Designing a minibinder for an Activator of Hsp90 ATPase-like protein from Umboniibacter

Target sequence: MSMVNEPAMTANFELSVEISAPLGEVWRSLIDDIGLWWPPEFFTSDKTKSIALEPFPGGRLFEDYGEHGGLLWYHVVAIEKESSLLLSGYLLPPFGGPAVTSLRVALAKSSSGVILTINDAIFGAVGGYDPVEDWRLLFEGGFKTFVERPKQ

Starting binder: SEEAEEEARIAFALAFVRRMLEYVDAAPVGSEQFENPLMLVRRQYDRFRERGHYDAAEEVRRLMEEVLERRQ

The predicted pose of the binder on its target:
């Protein structure tokens, strides 16, 4: 038997999104309302009933298929209220892996609202992985639009 | 308005389709990296049809066929 050795590398990606809303509202929307703002186009299966985030160390970010199972995207590594969420996950080969990832979502106040910053770091097979536009669709197209919706 | 909100949702779904087709266009034909995003494109076509968004569905079909024609 022969082994095929593939190099492992690191890569880092960053995206910032300006959101016109108060910090507390942006944080609550991010943490508590993921099942409302996550675009259904991003569900990986027709079996997906919802996406959920358990907001504590060791919690899960996952697609729930109900009785059919589910798909784990990340575990929560660290969370600081109104400041940051650090996630760790695995990229499977269909999604650009095999690799491990670290995803940090951070909020900082700005003069007109909040700057949301995504840092996506990956170690492993990084060829073909280029997530910035995917994160832009999700956070700028999805999350920002949700948070900035008219309130009544 | 509700009409403006629905147009925004359609525009988002079309942007997602275009992103998935970038993956299809870059991947080896027949690979998982080709087939998985293509399945998502076909799913969005079906979703537009089911919701009566026939112009949007036709746009998805046209975009998909343009990429597939280039690849084969």
């Amino acid at each position: 038997m022969s082994m095929v050795n593939e190099p492992a590398m690191t890569a880092n990606f960053e995206l910032s999104v300006e959101i016109s809303a108060p910090l507390g509202e942006v944080w609550r929307s991010l943490i508590d309302d993921i099942g409302l703002w996550w675009p259904p186009e991003f569900f990986t299966s027709d079996k997906t009933k919802s996406i959920a985030l358990e907001p504590f160390p060791g919690g899960r970010l996952f697609e729930d298929y109900g009785e059919h199972g589910g798909l784990l995207w990340y575990h929560v590594v660290a969370i600081e209220k109104e400041s940051s969420l650090l996630l760790s996950g695995y990229l499977l080969p269909p999604f650009g892996g095999p690799a491990v990832t670290s995803l940090r979502v951070a909020l900082a106040k700005s003069s007109s609202g909040v700057i949301l910053t995504i840092n996506d770091a990956i170690f492993g097979a990084v060829g073909g992985y280029d997530p910035v536009e995917d994160w832009r669709l999700l956070f700028e197209g999805g999350f920002k639009t949700f948070v900035e919706r008219p309130k009544q | 308005s509700e009409e403006a909100e629905e147009e925004a949702r359609i525009a988002f779904a079309l942007a997602f389709v275009r992103r998935m087709l970038e993956y299809v266009d870059a991947a080896p034909v027949g690979s998982e990296q080709f087939e998985n995003p293509l399945m998502l494109v076909r799913r969005q076509y079906d979703r537009f049809r089911e919701r009566g968004h026939y112009d949007a569905a036709e746009e998805v079909r046209r975009l998909m066929e343009e990429v597939l024609e280039r690849r084969q």

Every structure and binding effect here is a model's informed guess, computed rather than measured.

1. Problem: What does R19I/Q33E/N36Y/R47E do to the starting design, our first parent? Solution: It is predicted to diminish binding sharply, leaving no reliable complex. The parent's R19, on helix 1, forms a salt bridge with target D134 and hydrogen-bonds to the target's D130 backbone. Isoleucine can do neither. On helix 2, binder Q33 and R47 bond to the target backbone at P93 and P40, so several losses may add up.

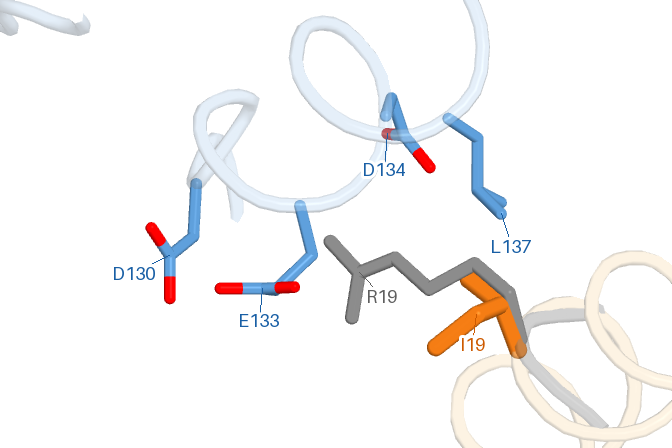
R19I near target D130, E133, D134 and L137, with the old side chain gray, the new one orange and the target's residues blue. Each close-up shows one of several predicted models, with close polar atoms joined by dashes; the text counts only contacts that most of the models share.

2. Problem: How does F16W/Y23F/L40V/Q44Y compare with the parent? Solution: It ranks far worse, and the model cannot place it with confidence. On helix 1, the parent's F16 rests against target E41 and F42, where tryptophan may be too bulky. Y23F also removes the hydroxyl that bonds to target D134.

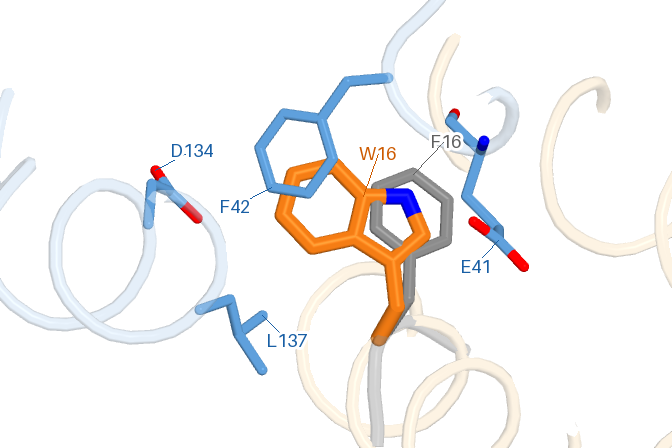
F16W beside target E41, F42, D134 and L137.

3. Problem: What happens with F12I/E32D/Q33I/Q44M? Solution: The mutant is expected to be a much weaker binder, with no dependable binding mode. The parent's F12, on helix 1, lies against target P39, E41, F42, L137 and G141. A short, branched isoleucine probably cannot cover this largely nonpolar patch, though the other mutations may share the blame.

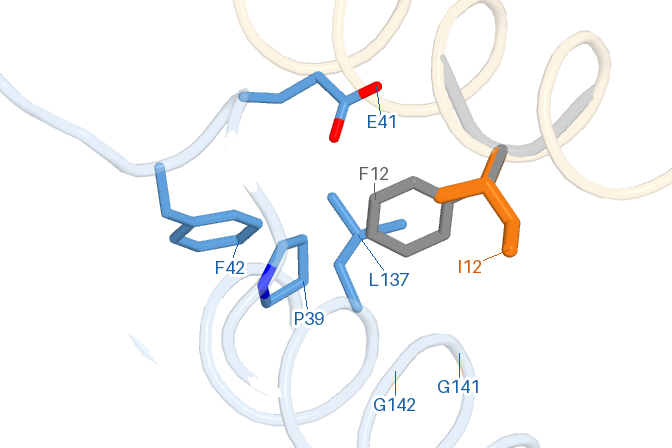
F12I with target P39, E41, F42, L137 and G141.

4. Problem: How does F12V/F16Q/E32N fare? Solution: It underperforms badly in silico and finds no convincing position on the target. The binder's adjacent phenylalanines both touch target F42 in the parent. Shrinking one and making the other polar plausibly strips away much of the hydrophobic contact.

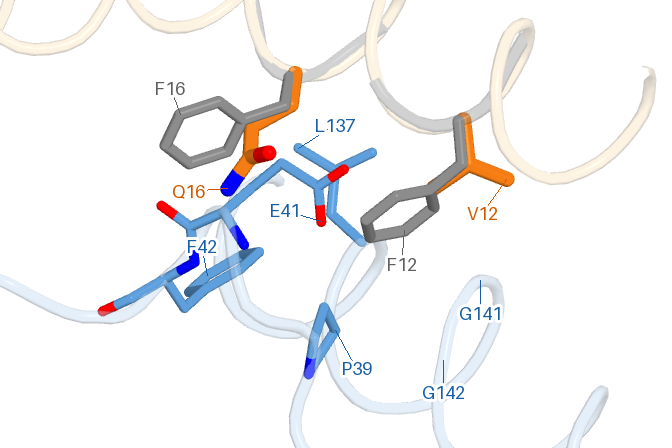
F12V/F16Q around target P39, E41, F42 and L137.

5. Problem: What is the effect of A13L/F16L/L40E/Q44E? Solution: The modelled interface deteriorates severely, until no trustworthy arrangement remains. The parent's A13 and F16 both touch target E41, and Q44 grazes it. Leucine at binder position 13 may crowd that glutamate, while a new glutamate at 44 could repel it.

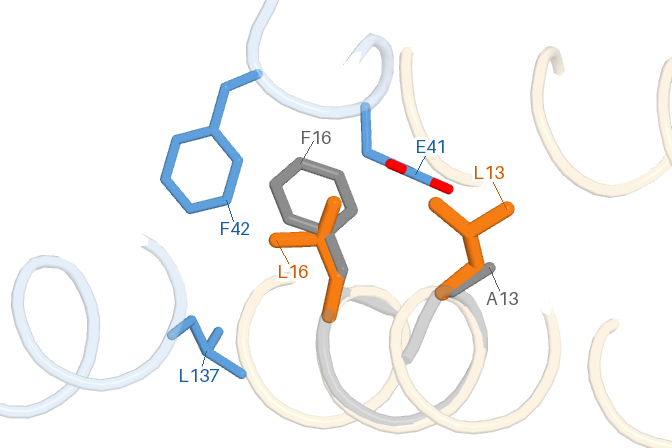
F16L/A13L next to target E41, F42 and L137.

6. Problem: Where does A13I/R19M/L40S rank? Solution: Far below the parent, with its placement uncertain. Methionine could mimic the way binder R19 leans on target L137, but it has no charge to pair with target D134. That is one plausible cause, alongside the extra bulk of binder I13 near target E41.

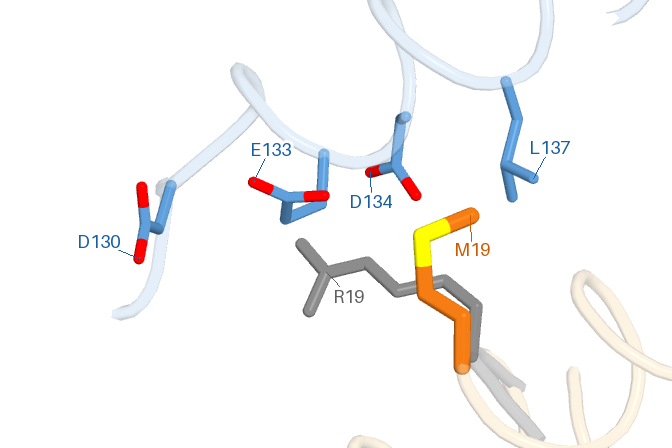
R19M facing target D130, E133, D134 and L137.

7. Problem: What does F12E/E32N/R43A change? Solution: It is predicted to diminish binding, and the binder docks differently. Binder E12 only brushes target P40, and N32 loses the touch that E32 had on target P94. The parent's R43, on helix 2, forms a salt bridge with target D46 and bonds to the target backbone at E41 and F43, whereas A43 merely grazes target E41.

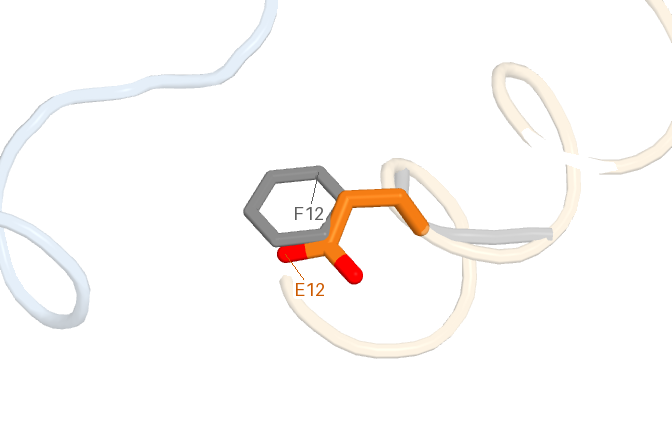
F12E, with no target residue near enough to be drawn.

8. Problem: How does the binder respond to Y23P/R43F? Solution: It ranks much worse and shifts to another orientation. Binder P23 meets target T145 instead of D134, and binder F43 lies against target E41 and L137, its link to D46 gone. Proline lacks a backbone NH, so it may also distort helix 1.

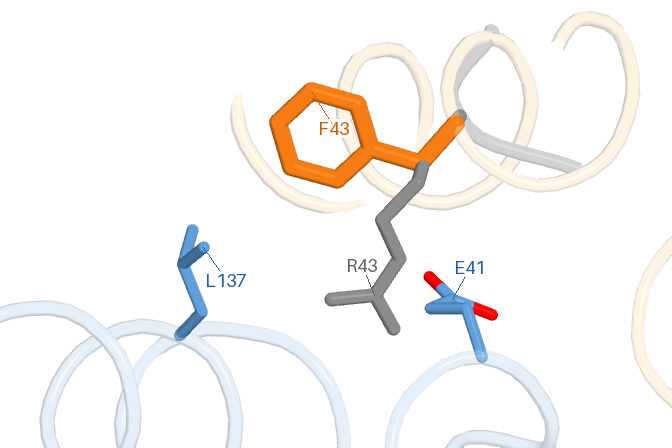
R43F with target E41 and L137.

9. Problem: What comes of F12M/F16I/R43E? Solution: A far weaker binder is expected, and no clear complex emerges. Binder positions 12 and 16 stay hydrophobic but lose their flat rings, whose shape may matter. Binder position 43 also turns negative where it had paired with the acidic target D46.

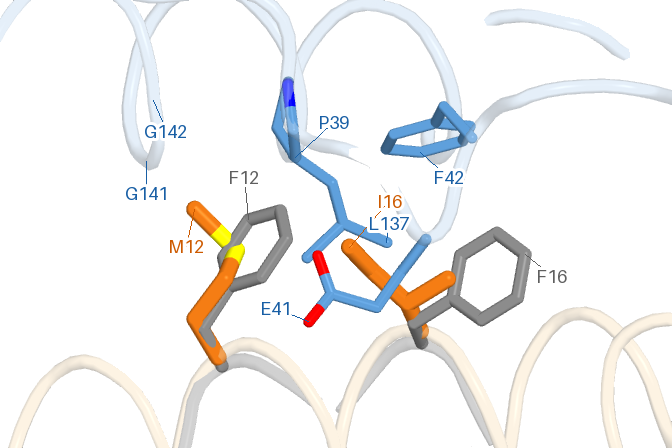
F12M/F16I near target P39, E41, F42, L137 and G141.

10. Problem: How does A13T/Q33F/H53Q perform? Solution: It is predicted to boost binding and becomes the parent. Binder T13 adds a hydrogen bond to target E41, which alanine could only touch, and binder R9 gains a salt bridge to the same glutamate. Binder F33 trades a bond to the target's P93 backbone for contact with G96, whose lack of a side chain may let a ring lie close. Q53, in a binder loop, makes no lasting contact. No single mutation can be credited.

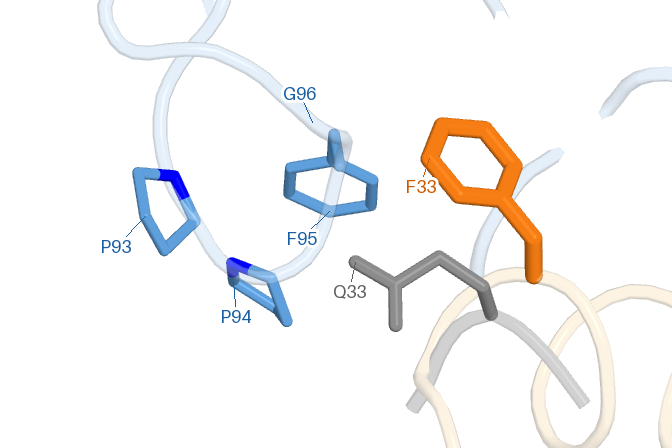
Q33F beside target P93, P94, F95 and G96.

11. Problem: What does F12E/F33Y/R43E do to this parent? Solution: The modelled interface deteriorates greatly as the binder repositions. Binder E12 has no stable contact, Y33 moves from target G96 to E148, and E43 ends up near the like charge of target E41. Added acids seem poorly suited to this already acidic surface.

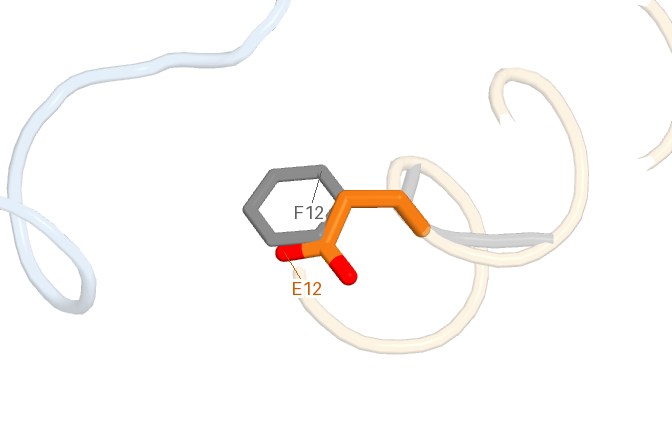
F12E, with no target residue within drawing range.

12. Problem: How does E32D/R43W/R47K compare? Solution: It underperforms by a wide margin in silico. Binder W43 still touches target S45 and D46, but without the salt bridge. The shorter D32 lets go of target P94, and K47 loses arginine's light contact with target P40 and D46. Binder F33, N36 and Q44 lose contacts too, suggesting that helix 2 loosens along its length.

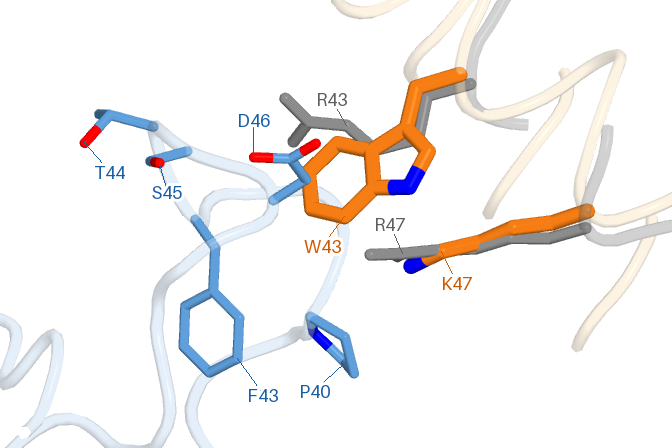
R43W/R47K near target P40, F43, T44, S45 and D46.

13. Problem: What follows from F12Y/R19L/E32R? Solution: The ranking falls steeply, and the model settles on no credible complex. Binder Y12 brings a hydroxyl to the mostly nonpolar patch around target L137 and G141, while L19 cannot pair with target D134. Either could hurt, as could the charge reversal next to target P94.

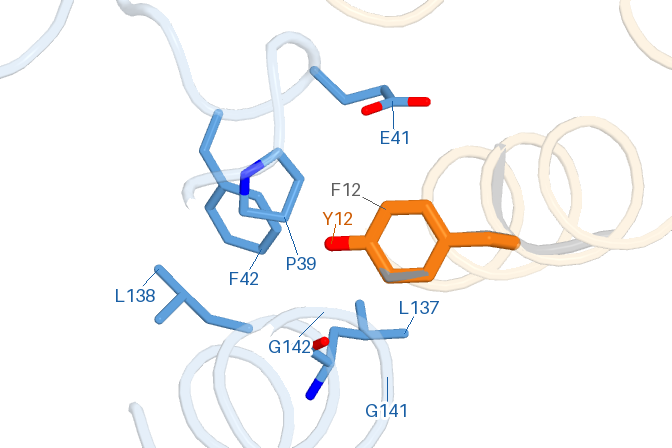
F12Y among target P39, E41, F42, L137 and G141.

14. Problem: How does F16Y/E32K turn out? Solution: Predicted binding is greatly diminished, with no reliable docking. Binder Y16 adds a hydroxyl near target E41 and F42, and K32 reverses a charge beside target P94. The parent's contacts do not clearly explain so large a drop.

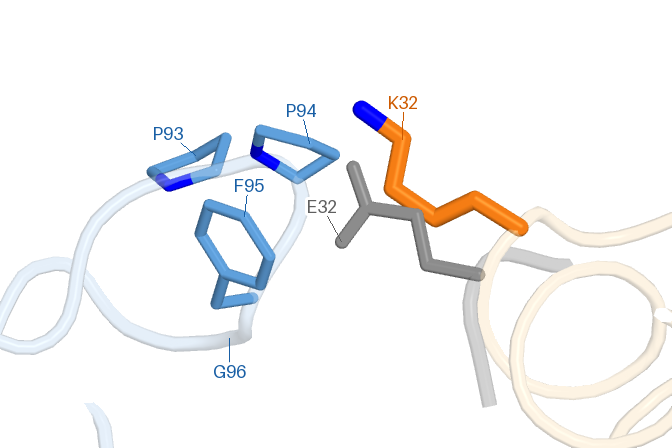
E32K by target P93, P94, F95 and G96.

15. Problem: What about A15G/F33V/Q44I? Solution: This mutant is expected to bind much more weakly, and its position is unresolved. Binder V33 may be too short to reach target G96, and I44 puts a purely nonpolar group by target E41. Binder A15 only skims target L137, but glycine there could destabilize helix 1.

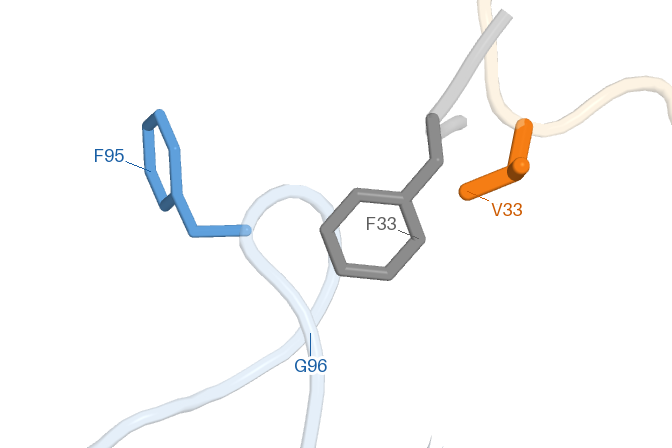
F33V opposite target F95 and G96.

16. Problem: What results from M39R/R43I? Solution: The modelled interface improves, and both mutations pass into the parent. Binder R39 hydrogen-bonds to the backbone of target T44, which methionine hardly reached. Binder I43 keeps touching target D46 but gives up the salt bridge, which is evidently dispensable here. Binder L40 settles against target T44, and R47 bonds to the target's P40 backbone again. Perhaps the compact isoleucine lets helix 2 sit closer, but neither mutation is tested alone.

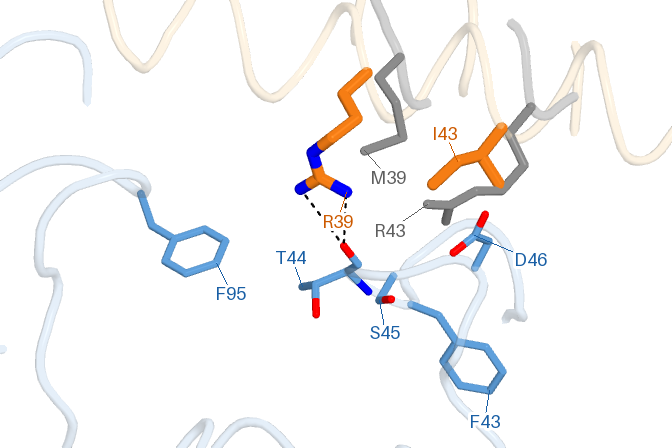
R43I/M39R along target F43, T44, S45, D46 and F95.

17. Problem: How does E6R/M20Q/Y23K/P37A fare? Solution: It outperforms the parent in silico and replaces it. Binder K23 forms a salt bridge with target D134, in place of tyrosine's hydrogen bonds to D134 and the D130 backbone. Q20 grazes that aspartate as M20 did. Binder R6 and A37 make no steady contact, though removing a proline may regularize helix 2, where E32, F33 and N36 gain contacts with target P93, F95 and P94. The gain belongs to the set.

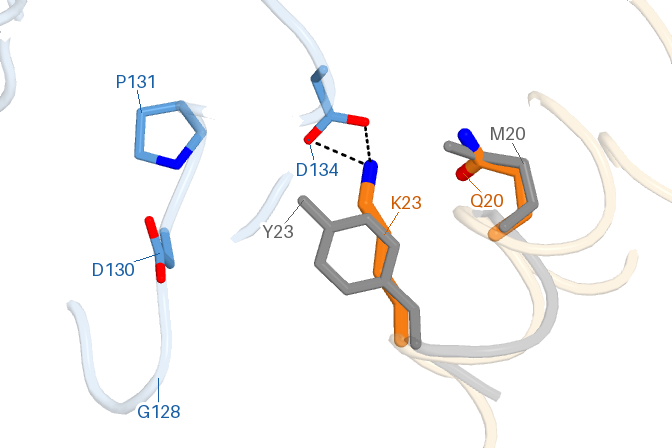
Y23K/M20Q near target G128, D130, P131 and D134.

18. Problem: What does R19F/L40I do? Solution: It ranks worse than the parent. Binder F19 still leans on target E133 and L137 but loses the bonds to D130 and D134, and I40 only brushes target T44, where leucine fitted closely. New contacts, including a hydrogen bond from binder Q20 to target D134, apparently do not compensate.

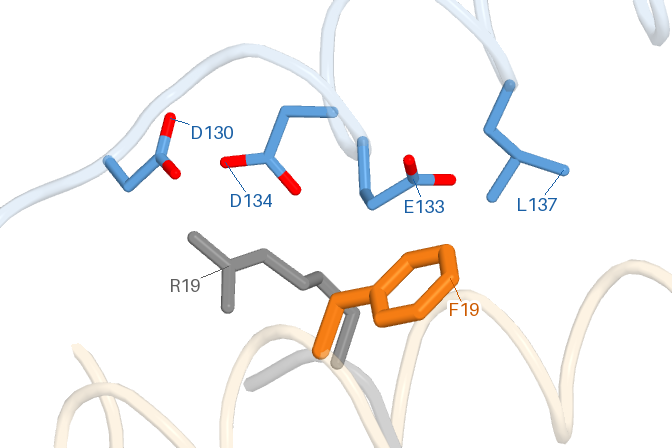
R19F against target D130, E133, D134 and L137.

19. Problem: What is the effect of F12L/Q44R? Solution: A weaker binder is expected. Binder L12 keeps target F42 and G141 but loses P39, E41 and L137. Binder R44 gains hydrogen bonds to the target backbone at E41 and F43, yet binder T13 loses its bond to target E41 and F16 slips off that residue. Reduced coverage by leucine is a likely contributor.

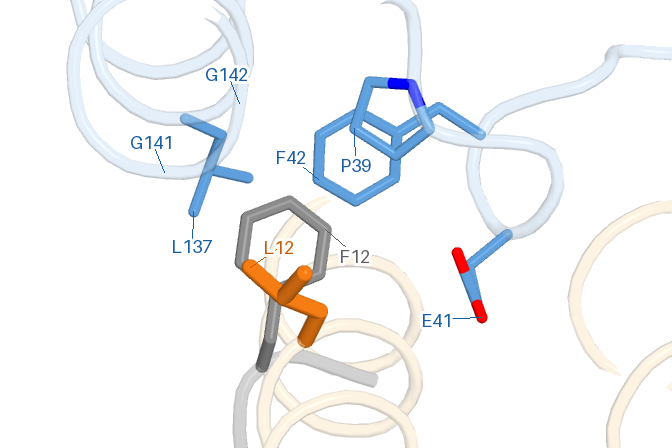
F12L with target P39, E41, F42, L137 and G141.

The best design is mutant 17, which carries E6R/A13T/M20Q/Y23K/Q33F/P37A/M39R/R43I/H53Q. It ranks far better than the start, and its interface is predicted with confidence.

Final binder: SEEAEREARIAFTLAFVRRQLEKVDAAPVGSEFFENALRLVRIQYDRFRERGQYDAAEEVRRLMEEVLERRQ

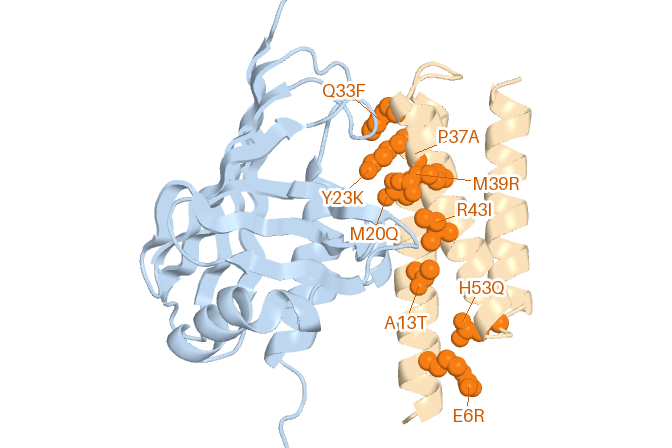
The final complex, with the target pale blue, the binder pale orange and the side chains that differ from the start as orange spheres.

What does this target want? On binder helix 1, the predictions favor phenylalanines at 12 and 16, covering the target patch around E41 and F42. They also favor positive or hydrogen-bonding partners for the target's acids: binder R9 and T13 for E41, and binder R19 and K23 for D134.

On helix 2, they favor binder E32, F33 and N36 along the target's P93 to G96 loop, and L40, a compact I43 and Q44 against the target stretch from E41 to D46. Binder R39 and R47 supply hydrogen bonds to the target backbone at T44 and P40.

The predictions disfavor replacing binder F12, F16 or E32, a nonpolar residue at 19, proline at 23, and new acids near target E41 or D46. Since every mutant combines mutations, these preferences remain inferences.